# Interface edits in a minibinder against flagellar protein FlgN

## The starting complex

The starting design is an 87-residue helical minibinder directed at the flagellar protein FlgN from Planctomycetota. All structures and changes in binding described here are computational predictions, and none has been confirmed by measurement.

Target sequence: MNIWFDELIETFDRLLATYRELLETAKIKYHCLVSGHIAELEMLIYREKNQVEIAQLLEEKRQNIVNHYCQFYDIQEKNITVTSLISKIDNICREKICSCLDNLKHVIKELQEINQTNMTLIHYSLEITEDVMKIFCPSAYQYPVYQHTGKKQDNKFPKIFIDTEM

Starting binder sequence: MSVAERFRRILDDGPPDPHEFVEALRELVRRLERKRRRRRGPGSADEEEEFARRLREAFAEFLEGGESEESYVRYLRRFIRAAIDYL

Predicted structure:
């Protein structure tokens, strides 16, 4: 159905635009992390949260469009991908959707790489300061850094555990 | 350029490269260790205790800040500032 493809393409275009905004925010955030521009970093973290929320809503819309298509055409396969559905459509619609998917995959890969770089920077910097803390403040640091599984943040910080009993 | 001058620029402008930043931090640590080994007078104990006090305060504030990139950056900047002043 052409209406189905038009909604899907529009949703992919909005997803791509949102992920491109996320990528730009992550690049600026990386710069702020190395330069220490804290006020700008605070604004970028807030902007990033809003962009993530928009991306989540668009992904839900995309899934609903696919589900409606499968219900309307009585397709009972579980976990049908957009790629498998477009194999049965005309070349022009398929080319548009494939292009959107390729662009989206590329932007998501770049975003994952910059987020990993940001995490690596924080981890190495914390590890280095930990060595100094052990030398100059041994009583203040007794336990290794430890992470909680299931945290919501995209860029997790290791949580430093300290015994606070006096 | 001295380590202190390098880190004053990092605090103001920062390097664009995370590898360069990490290497600068490693150099900072080597300088801190060297200074500790060389100090033996009564004034050096006061200097070292003031540095340790600033590190403890920065770490305590980090814990109050919770799990955020902002709290890590604030901690690192206070750490670097304390180290520059100690050197």
């Amino acid at each position: 159905m052409n209406i189905w493809f038009d909604e899907l393409i529009e949703t992919f275009d909005r997803l791509l635009a949102t992920y491109r905004e996320l990528l730009e925010t992550a690049k600026i955030k990386y710069h702020c992390l190395v330069s220490g521009h804290i006020a700008e970093l605070e604004m970028l973290i807030y902007r990033e949260k809003n962009q993530v929320e928009i991306a989540q809503l668009l992904e839900e819309k995309r899934q609903n469009i696919v589900n409606h298509y499968c219900q309307f055409y009585d397709i009972q396969e579980k976990n049908i991908t957009v790629t498998s559905l477009i194999s049965k459509i005309d070349n022009i619609c398929r080319e548009k959707i494939c292009s959107c998917l390729d662009n989206l995959k590329h932007v998501i890969k770049e975003l994952q790489e910059i987020n990993q770089t940001n995490m690596t920077l924080i981890h190495y910097s914390l590890e280095i300061t930990e060595d100094v803390m052990k030398i100059f403040c041994p009583s203040a640091y007794q336990y290794p850094v430890y992470q909680h599984t299931g945290k919501k943040q995209d860029n997790k910080f290791p949580k430093i555990f300290i015994d606070t009993e006096m | 350029m001295s380590v202190a001058e390098r880190f004053r620029r990092i605090l103001d402008d920062g390097p664009p490269d995370p590898h360069e930043f990490v290497e600068a931090l490693r150099e900072l640590v080597r300088r801190l260790e060297r200074k500790r080994r060389r100090r033996r007078g009564p004034g050096s104990a006061d200097e070292e205790e003031e540095f340790a006090r600033r590190l403890r305060e920065a770490f305590a504030e980090f814990l109050e800040g919770g799990e955020s990139e902002e709290s890590y950056v604030r901690y690192l900047r206070r750490f670097i500032r304390a180290a520059i002043d100690y050197l």

Binder helix 2 lies along the target helix that presents Leu121, Tyr124, Ile128, Val132 and Ile135. Helix 3 meets target Met133, Phe136 and Cys137. Helix 4 reaches from that same target helix to a second patch around target Lys29, Leu33, Ile38 and Glu42, and the loop before helix 2 touches target Val34.

Each mutant carries one edit to the binder and is compared with the parent sequence, meaning the best design up to that point.

## The face around target Thr129

The edit p.Phe79Gln, in helix 4, leaves predicted affinity about the same. The phenylalanine rests against target Thr129 and Val132, whereas the glutamine hydrogen-bonds to Thr129. Binder Tyr75 loses its hold on that threonine, while binder Val29, Leu55 and Phe59 pick up nonpolar contacts. These gains and losses may cancel, and the parent sequence is kept.

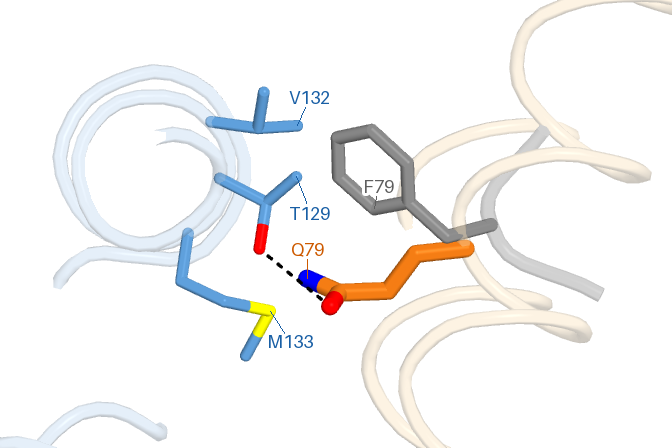
The p.Phe79Gln site, with the old side chain in gray, the new one in orange, and target Thr129, Val132 and Met133 in blue. Dashes in these pictures mark polar contacts in a single prediction; the description keeps to bonds found in a majority of the models.

With p.Tyr75Asp, also in helix 4, predicted affinity falls. The tyrosine lies against target Leu126 and Thr129 and hydrogen-bonds to the latter, but the aspartate makes no lasting contact. It is probably too short and too polar to replace the ring, and new contacts from binder Leu55 and Phe59 do not compensate. The edit is dropped.

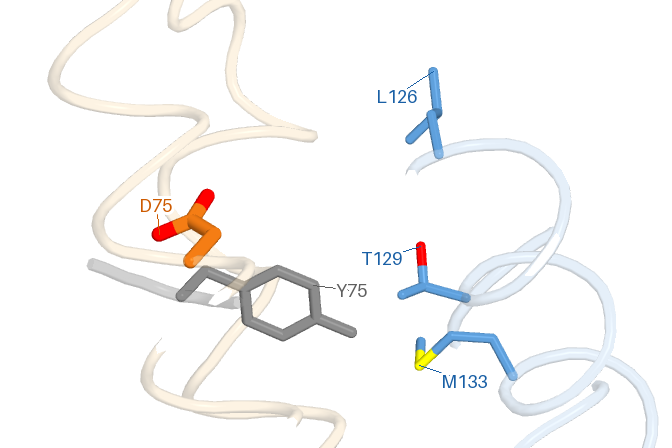
The p.Tyr75Asp edit beside target Leu126, Thr129 and Met133.

The neighboring p.Leu76Glu mutant ranks lower and is set aside. Like the leucine, the glutamate touches target Ser125, and it adds a hydrogen bond to it, while binder Val73 loses contact with target Ile38. One plausible reading is that the new bond does not repay the cost of stripping water from a carboxylate in largely nonpolar surroundings.

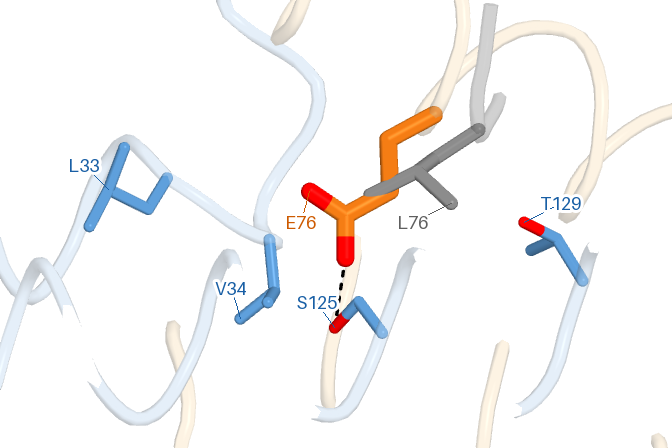
The p.Leu76Glu edit with target Leu33, Val34, Ser125 and Thr129.

In helix 2, p.Glu33Asp has little effect on predicted affinity. The glutamate leans on target Ile135, which the shorter aspartate only grazes. Since the charge is preserved and only this contact weakens, the contact appears to contribute little. Glu33 stays in the binder.

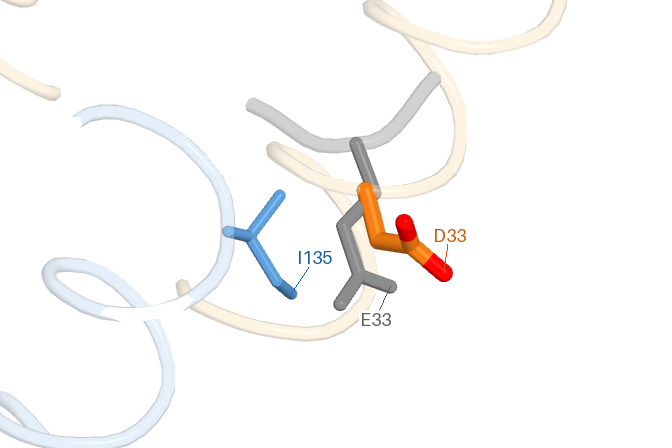
The p.Glu33Asp edit next to target Ile135.

## Aromatic and charged positions across the interface

The helix 3 edit p.Phe62Tyr increases predicted affinity. The phenylalanine has no consistent target partner, whereas the tyrosine meets target Leu126, and binder Phe21 gains a contact with target Val34. No hydrogen bond to the target appears for the added hydroxyl, so the benefit may come from a slightly closer nonpolar fit. This mutant becomes the parent sequence.

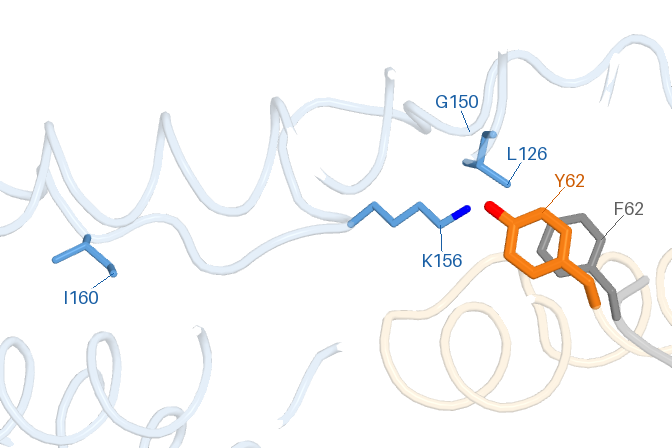
The p.Phe62Tyr edit with target Leu126, Gly150, Lys156 and Ile160.

For p.Glu69Leu, in helix 4, the ranking is essentially unchanged. The glutamate forms a salt bridge with target Lys29 but also sits near the like charge of target Glu48. Leucine gives up both interactions and nestles against target Lys29, Leu33 and Ile45. A mixed electrostatic contribution seems to be exchanged for nonpolar contact of similar value, and the edit is not retained.

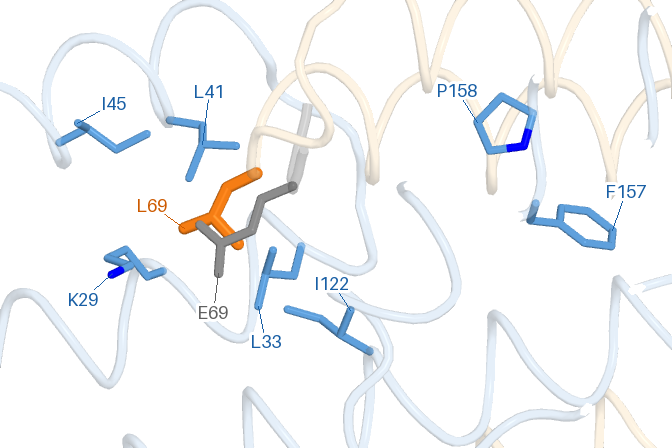
The p.Glu69Leu edit among target residues including Lys29, Leu33, Leu41 and Ile45.

Returning to position 79, p.Phe79Asp causes a large decrease in predicted affinity. The phenylalanine covers target Thr129 and Val132, but the mutant cannot be placed on the target with confidence, so its contacts cannot be read. Because glutamine is tolerated here, loss of the ring alone is an unlikely explanation. A short, charged side chain in a sheltered position is the more probable difficulty, and Phe79 remains.

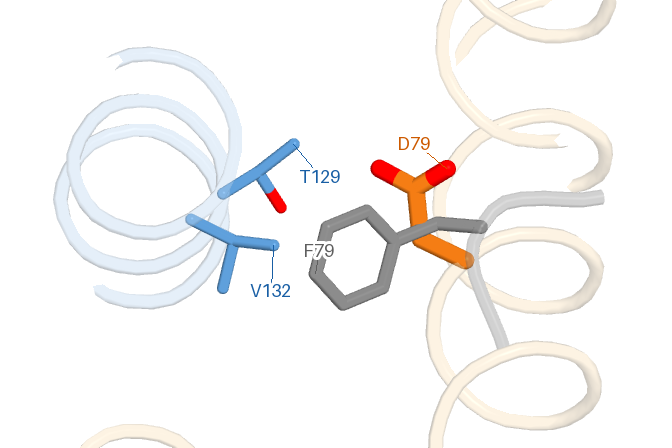
The p.Phe79Asp site with target Thr129 and Val132.

The p.Phe21Met mutant, altered in helix 2, ranks below the parent sequence and is discarded. Both side chains touch target Val34 and Leu121, and binder Pro18 and Val22 even gain contacts, so the contact pattern does not explain the decline. A broad, rigid ring may fill this space better than a flexible methionine.

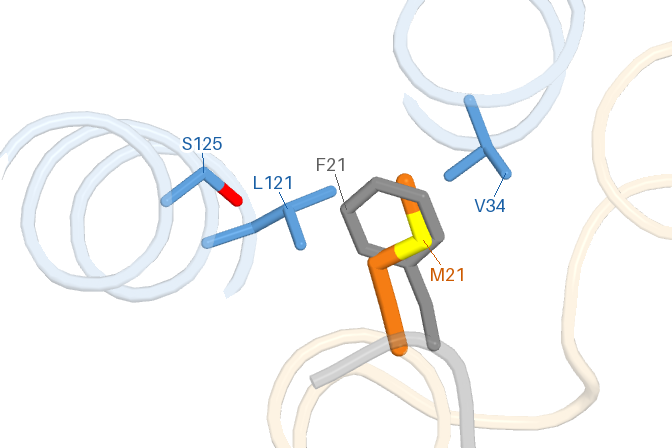
The p.Phe21Met edit with target Val34, Leu121 and Ser125.

## Peripheral binder loops

In the loop between helices 3 and 4, p.Gly66Asp neither raises nor lowers predicted affinity appreciably. The glycine has no stable contact, and the aspartate forms a salt bridge with target Lys151. Ion pairs at an interface edge compete with water and often yield little, which may be the case here. The edit is not carried forward.

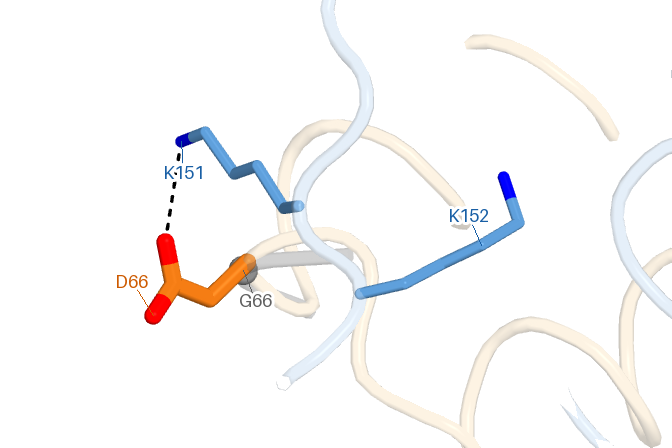
The p.Gly66Asp edit near target Lys151 and Lys152.

The edit p.Asp13Gln, in the loop after helix 1, gives a mutant that ranks about level with the parent sequence. Neither side chain engages the target steadily, so removing this charge presumably matters little. Binder Glu69 and Arg77 gain contacts with target Ile122 and Ile38, respectively, without evident benefit. Asp13 is kept.

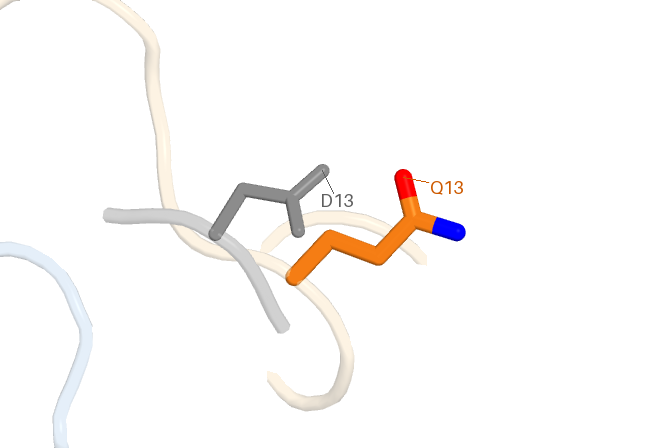
The p.Asp13Gln site, with no target residue close enough to be drawn.

## Helical contacts with the two target patches

When p.Leu25Phe is introduced in helix 2, predicted affinity falls sharply. The leucine fits against target Ser125 and Ile128, while the phenylalanine shifts to Ile128 and Thr129. Elsewhere, binder Arg26 loses target Ile128, Tyr75 loses target Leu126, and Arg77 loses its hydrogen bond to the backbone of target Ser35. Losses in both helices 2 and 4 suggest that the larger ring disturbs how the binder seats. The edit is rejected.

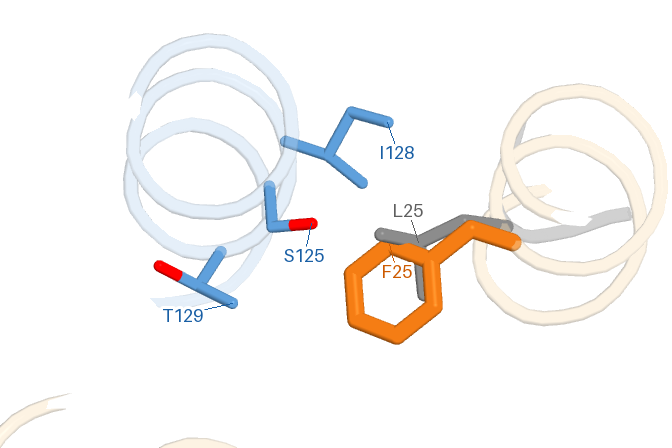
The p.Leu25Phe edit against target Ser125, Ile128 and Thr129.

Predicted affinity decreases with p.Val73Leu in helix 4. The valine contacts target Leu33, Gly36 and Leu41, and the leucine keeps the two leucines but loses Gly36. Binder Glu69 gains a contact with target Ile122, which does not make up the difference. The compact valine probably matches this recess better, and it stays.

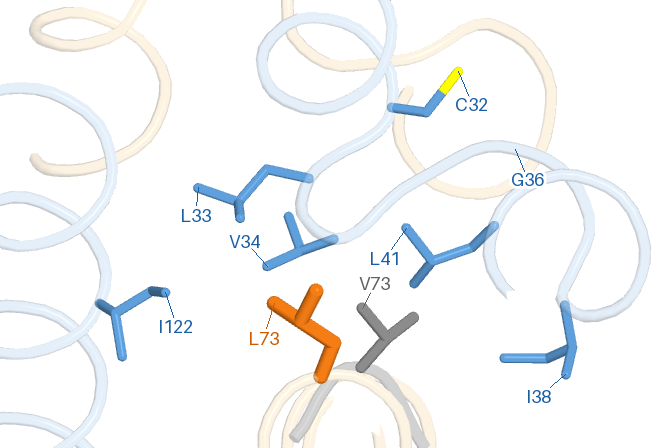
The p.Val73Leu edit among target residues including Leu33, Gly36, Ile38 and Leu41.

The helix 3 mutant p.Phe59Arg holds roughly the same rank as the parent sequence. Phenylalanine touches target Met133 and Val145. Arginine keeps Met133, reaches target Tyr141 and forms a salt bridge with target Glu130, its long aliphatic stem probably standing in for part of the ring. Binder Arg77 gains a hydrogen bond to the backbone of target Gly36, while binder Leu55 loses target Cys137. With no net advantage, the edit is not adopted.

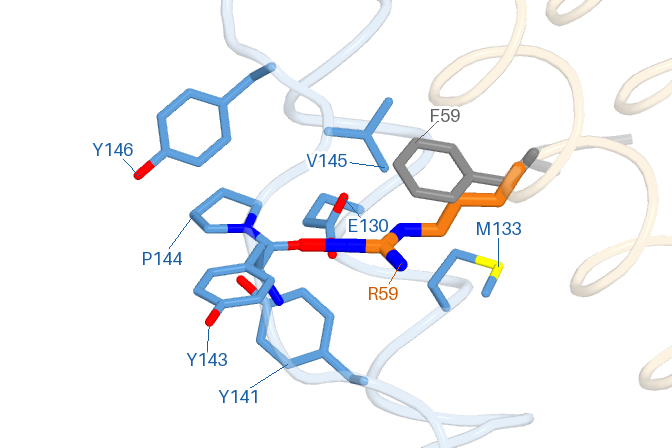
The p.Phe59Arg edit with target residues including Glu130, Met133, Tyr141 and Val145.

With p.Glu70Val, in helix 4, predicted affinity rises. The glutamate lies against target Glu42 and Ile45, placing one acidic side chain beside another. The valine contacts target Leu41 and Glu42, and binder Glu69 gains a contact with target Leu33. Relief of charge repulsion and better nonpolar contact could both contribute. The edit joins Tyr62 in the parent sequence.

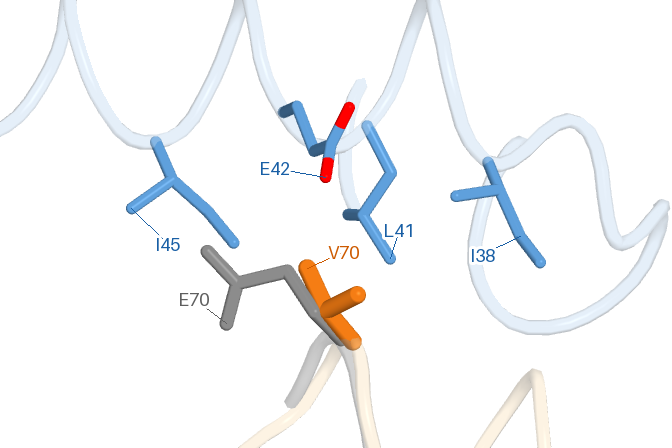
The p.Glu70Val edit with target Ile38, Leu41, Glu42 and Ile45.

## The loop before helix 2

The p.Pro15Asp mutant ranks higher and becomes the parent sequence. The proline touches target Val34, whereas the aspartate contacts target His31 and hydrogen-bonds to it. Binder Pro16 takes over Val34, binder Leu11 reaches target Ser35, and binder Arg26 gains a hydrogen bond to target Tyr124. Replacing proline frees the backbone, so the gain may reflect a resettled loop as much as the aspartate's own bond.

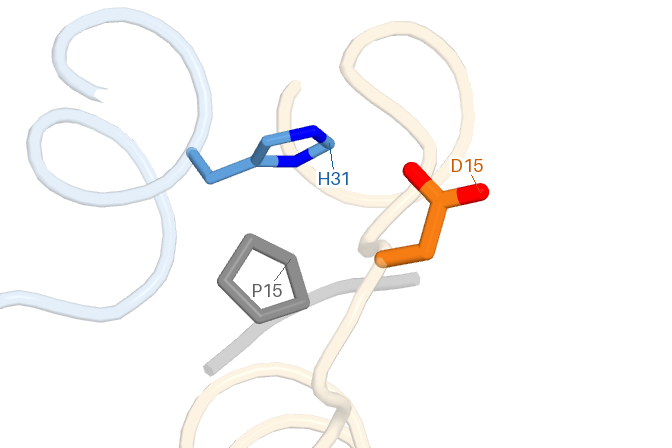
The p.Pro15Asp edit beside target His31, with the old binder laid onto the new pose.

At the adjacent position, p.Pro16Ala leaves predicted affinity nearly unchanged. The proline rests on target Val34, which the alanine only brushes. Binder Asp15 loses its interactions with target His31 and binder Leu11 leaves target Ser35, while binder Arg77 gains a hydrogen bond to the Ser35 backbone. The even outcome suggests that the His31 bond is not essential. Pro16 is retained.

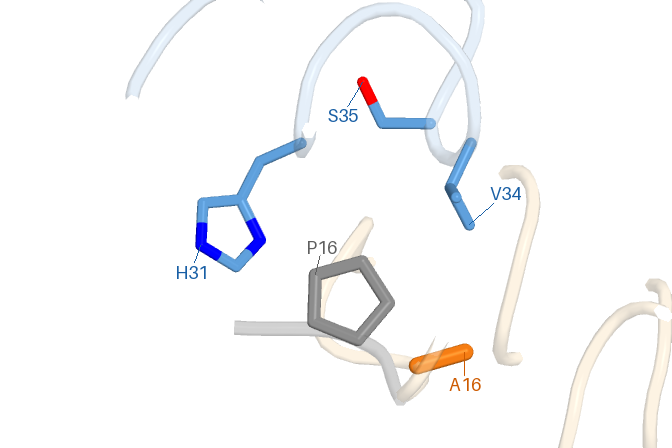
The p.Pro16Ala edit with target His31, Val34 and Ser35.

## The resulting interface and its preferences

The best design overall carries p.Pro15Asp, p.Phe62Tyr and p.Glu70Val. It ranks far higher than the starting design, and its interface is predicted with confidence.

Final binder sequence: MSVAERFRRILDDGDPDPHEFVEALRELVRRLERKRRRRRGPGSADEEEEFARRLREAFAEYLEGGESEVSYVRYLRRFIRAAIDYL

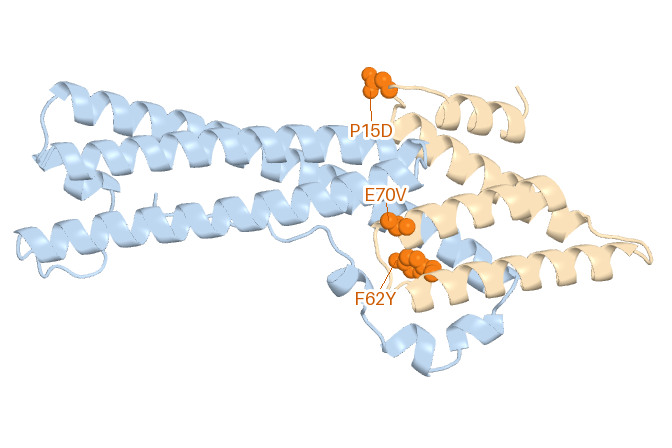
The whole final complex, with the target in pale blue, the binder in pale orange, and side chains that differ from the start as orange spheres.

The predictions favor a closely fitted, mostly nonpolar surface along the target helix from Leu121 to Phe136. On the binder, this means phenylalanine at 21, leucine at 25 and 76, and tyrosine at 62 and 75, with Tyr75 also hydrogen-bonding to target Thr129. Position 79 accepts phenylalanine or neutral glutamine. Binder Val29, Leu32, Phe51, Leu55 and Tyr72 extend this surface in the model, although no mutant tests them.

At the patch around target Leu33, Leu41 and Glu42, the predictions favor compact valines at binder positions 70 and 73. Near target His31, they prefer aspartate to proline at binder position 15. Binder positions 13, 16, 33, 59, 66 and 69 tolerate the substitutions tried, and the new salt bridges at 59 and 66 bring no clear predicted gain.

The changes to avoid, by these predictions, are acidic side chains at binder positions 75, 76 and 79, a glutamate at 70 facing target Glu42, methionine in place of the ring at 21, and extra bulk at 73 or, especially, at 25.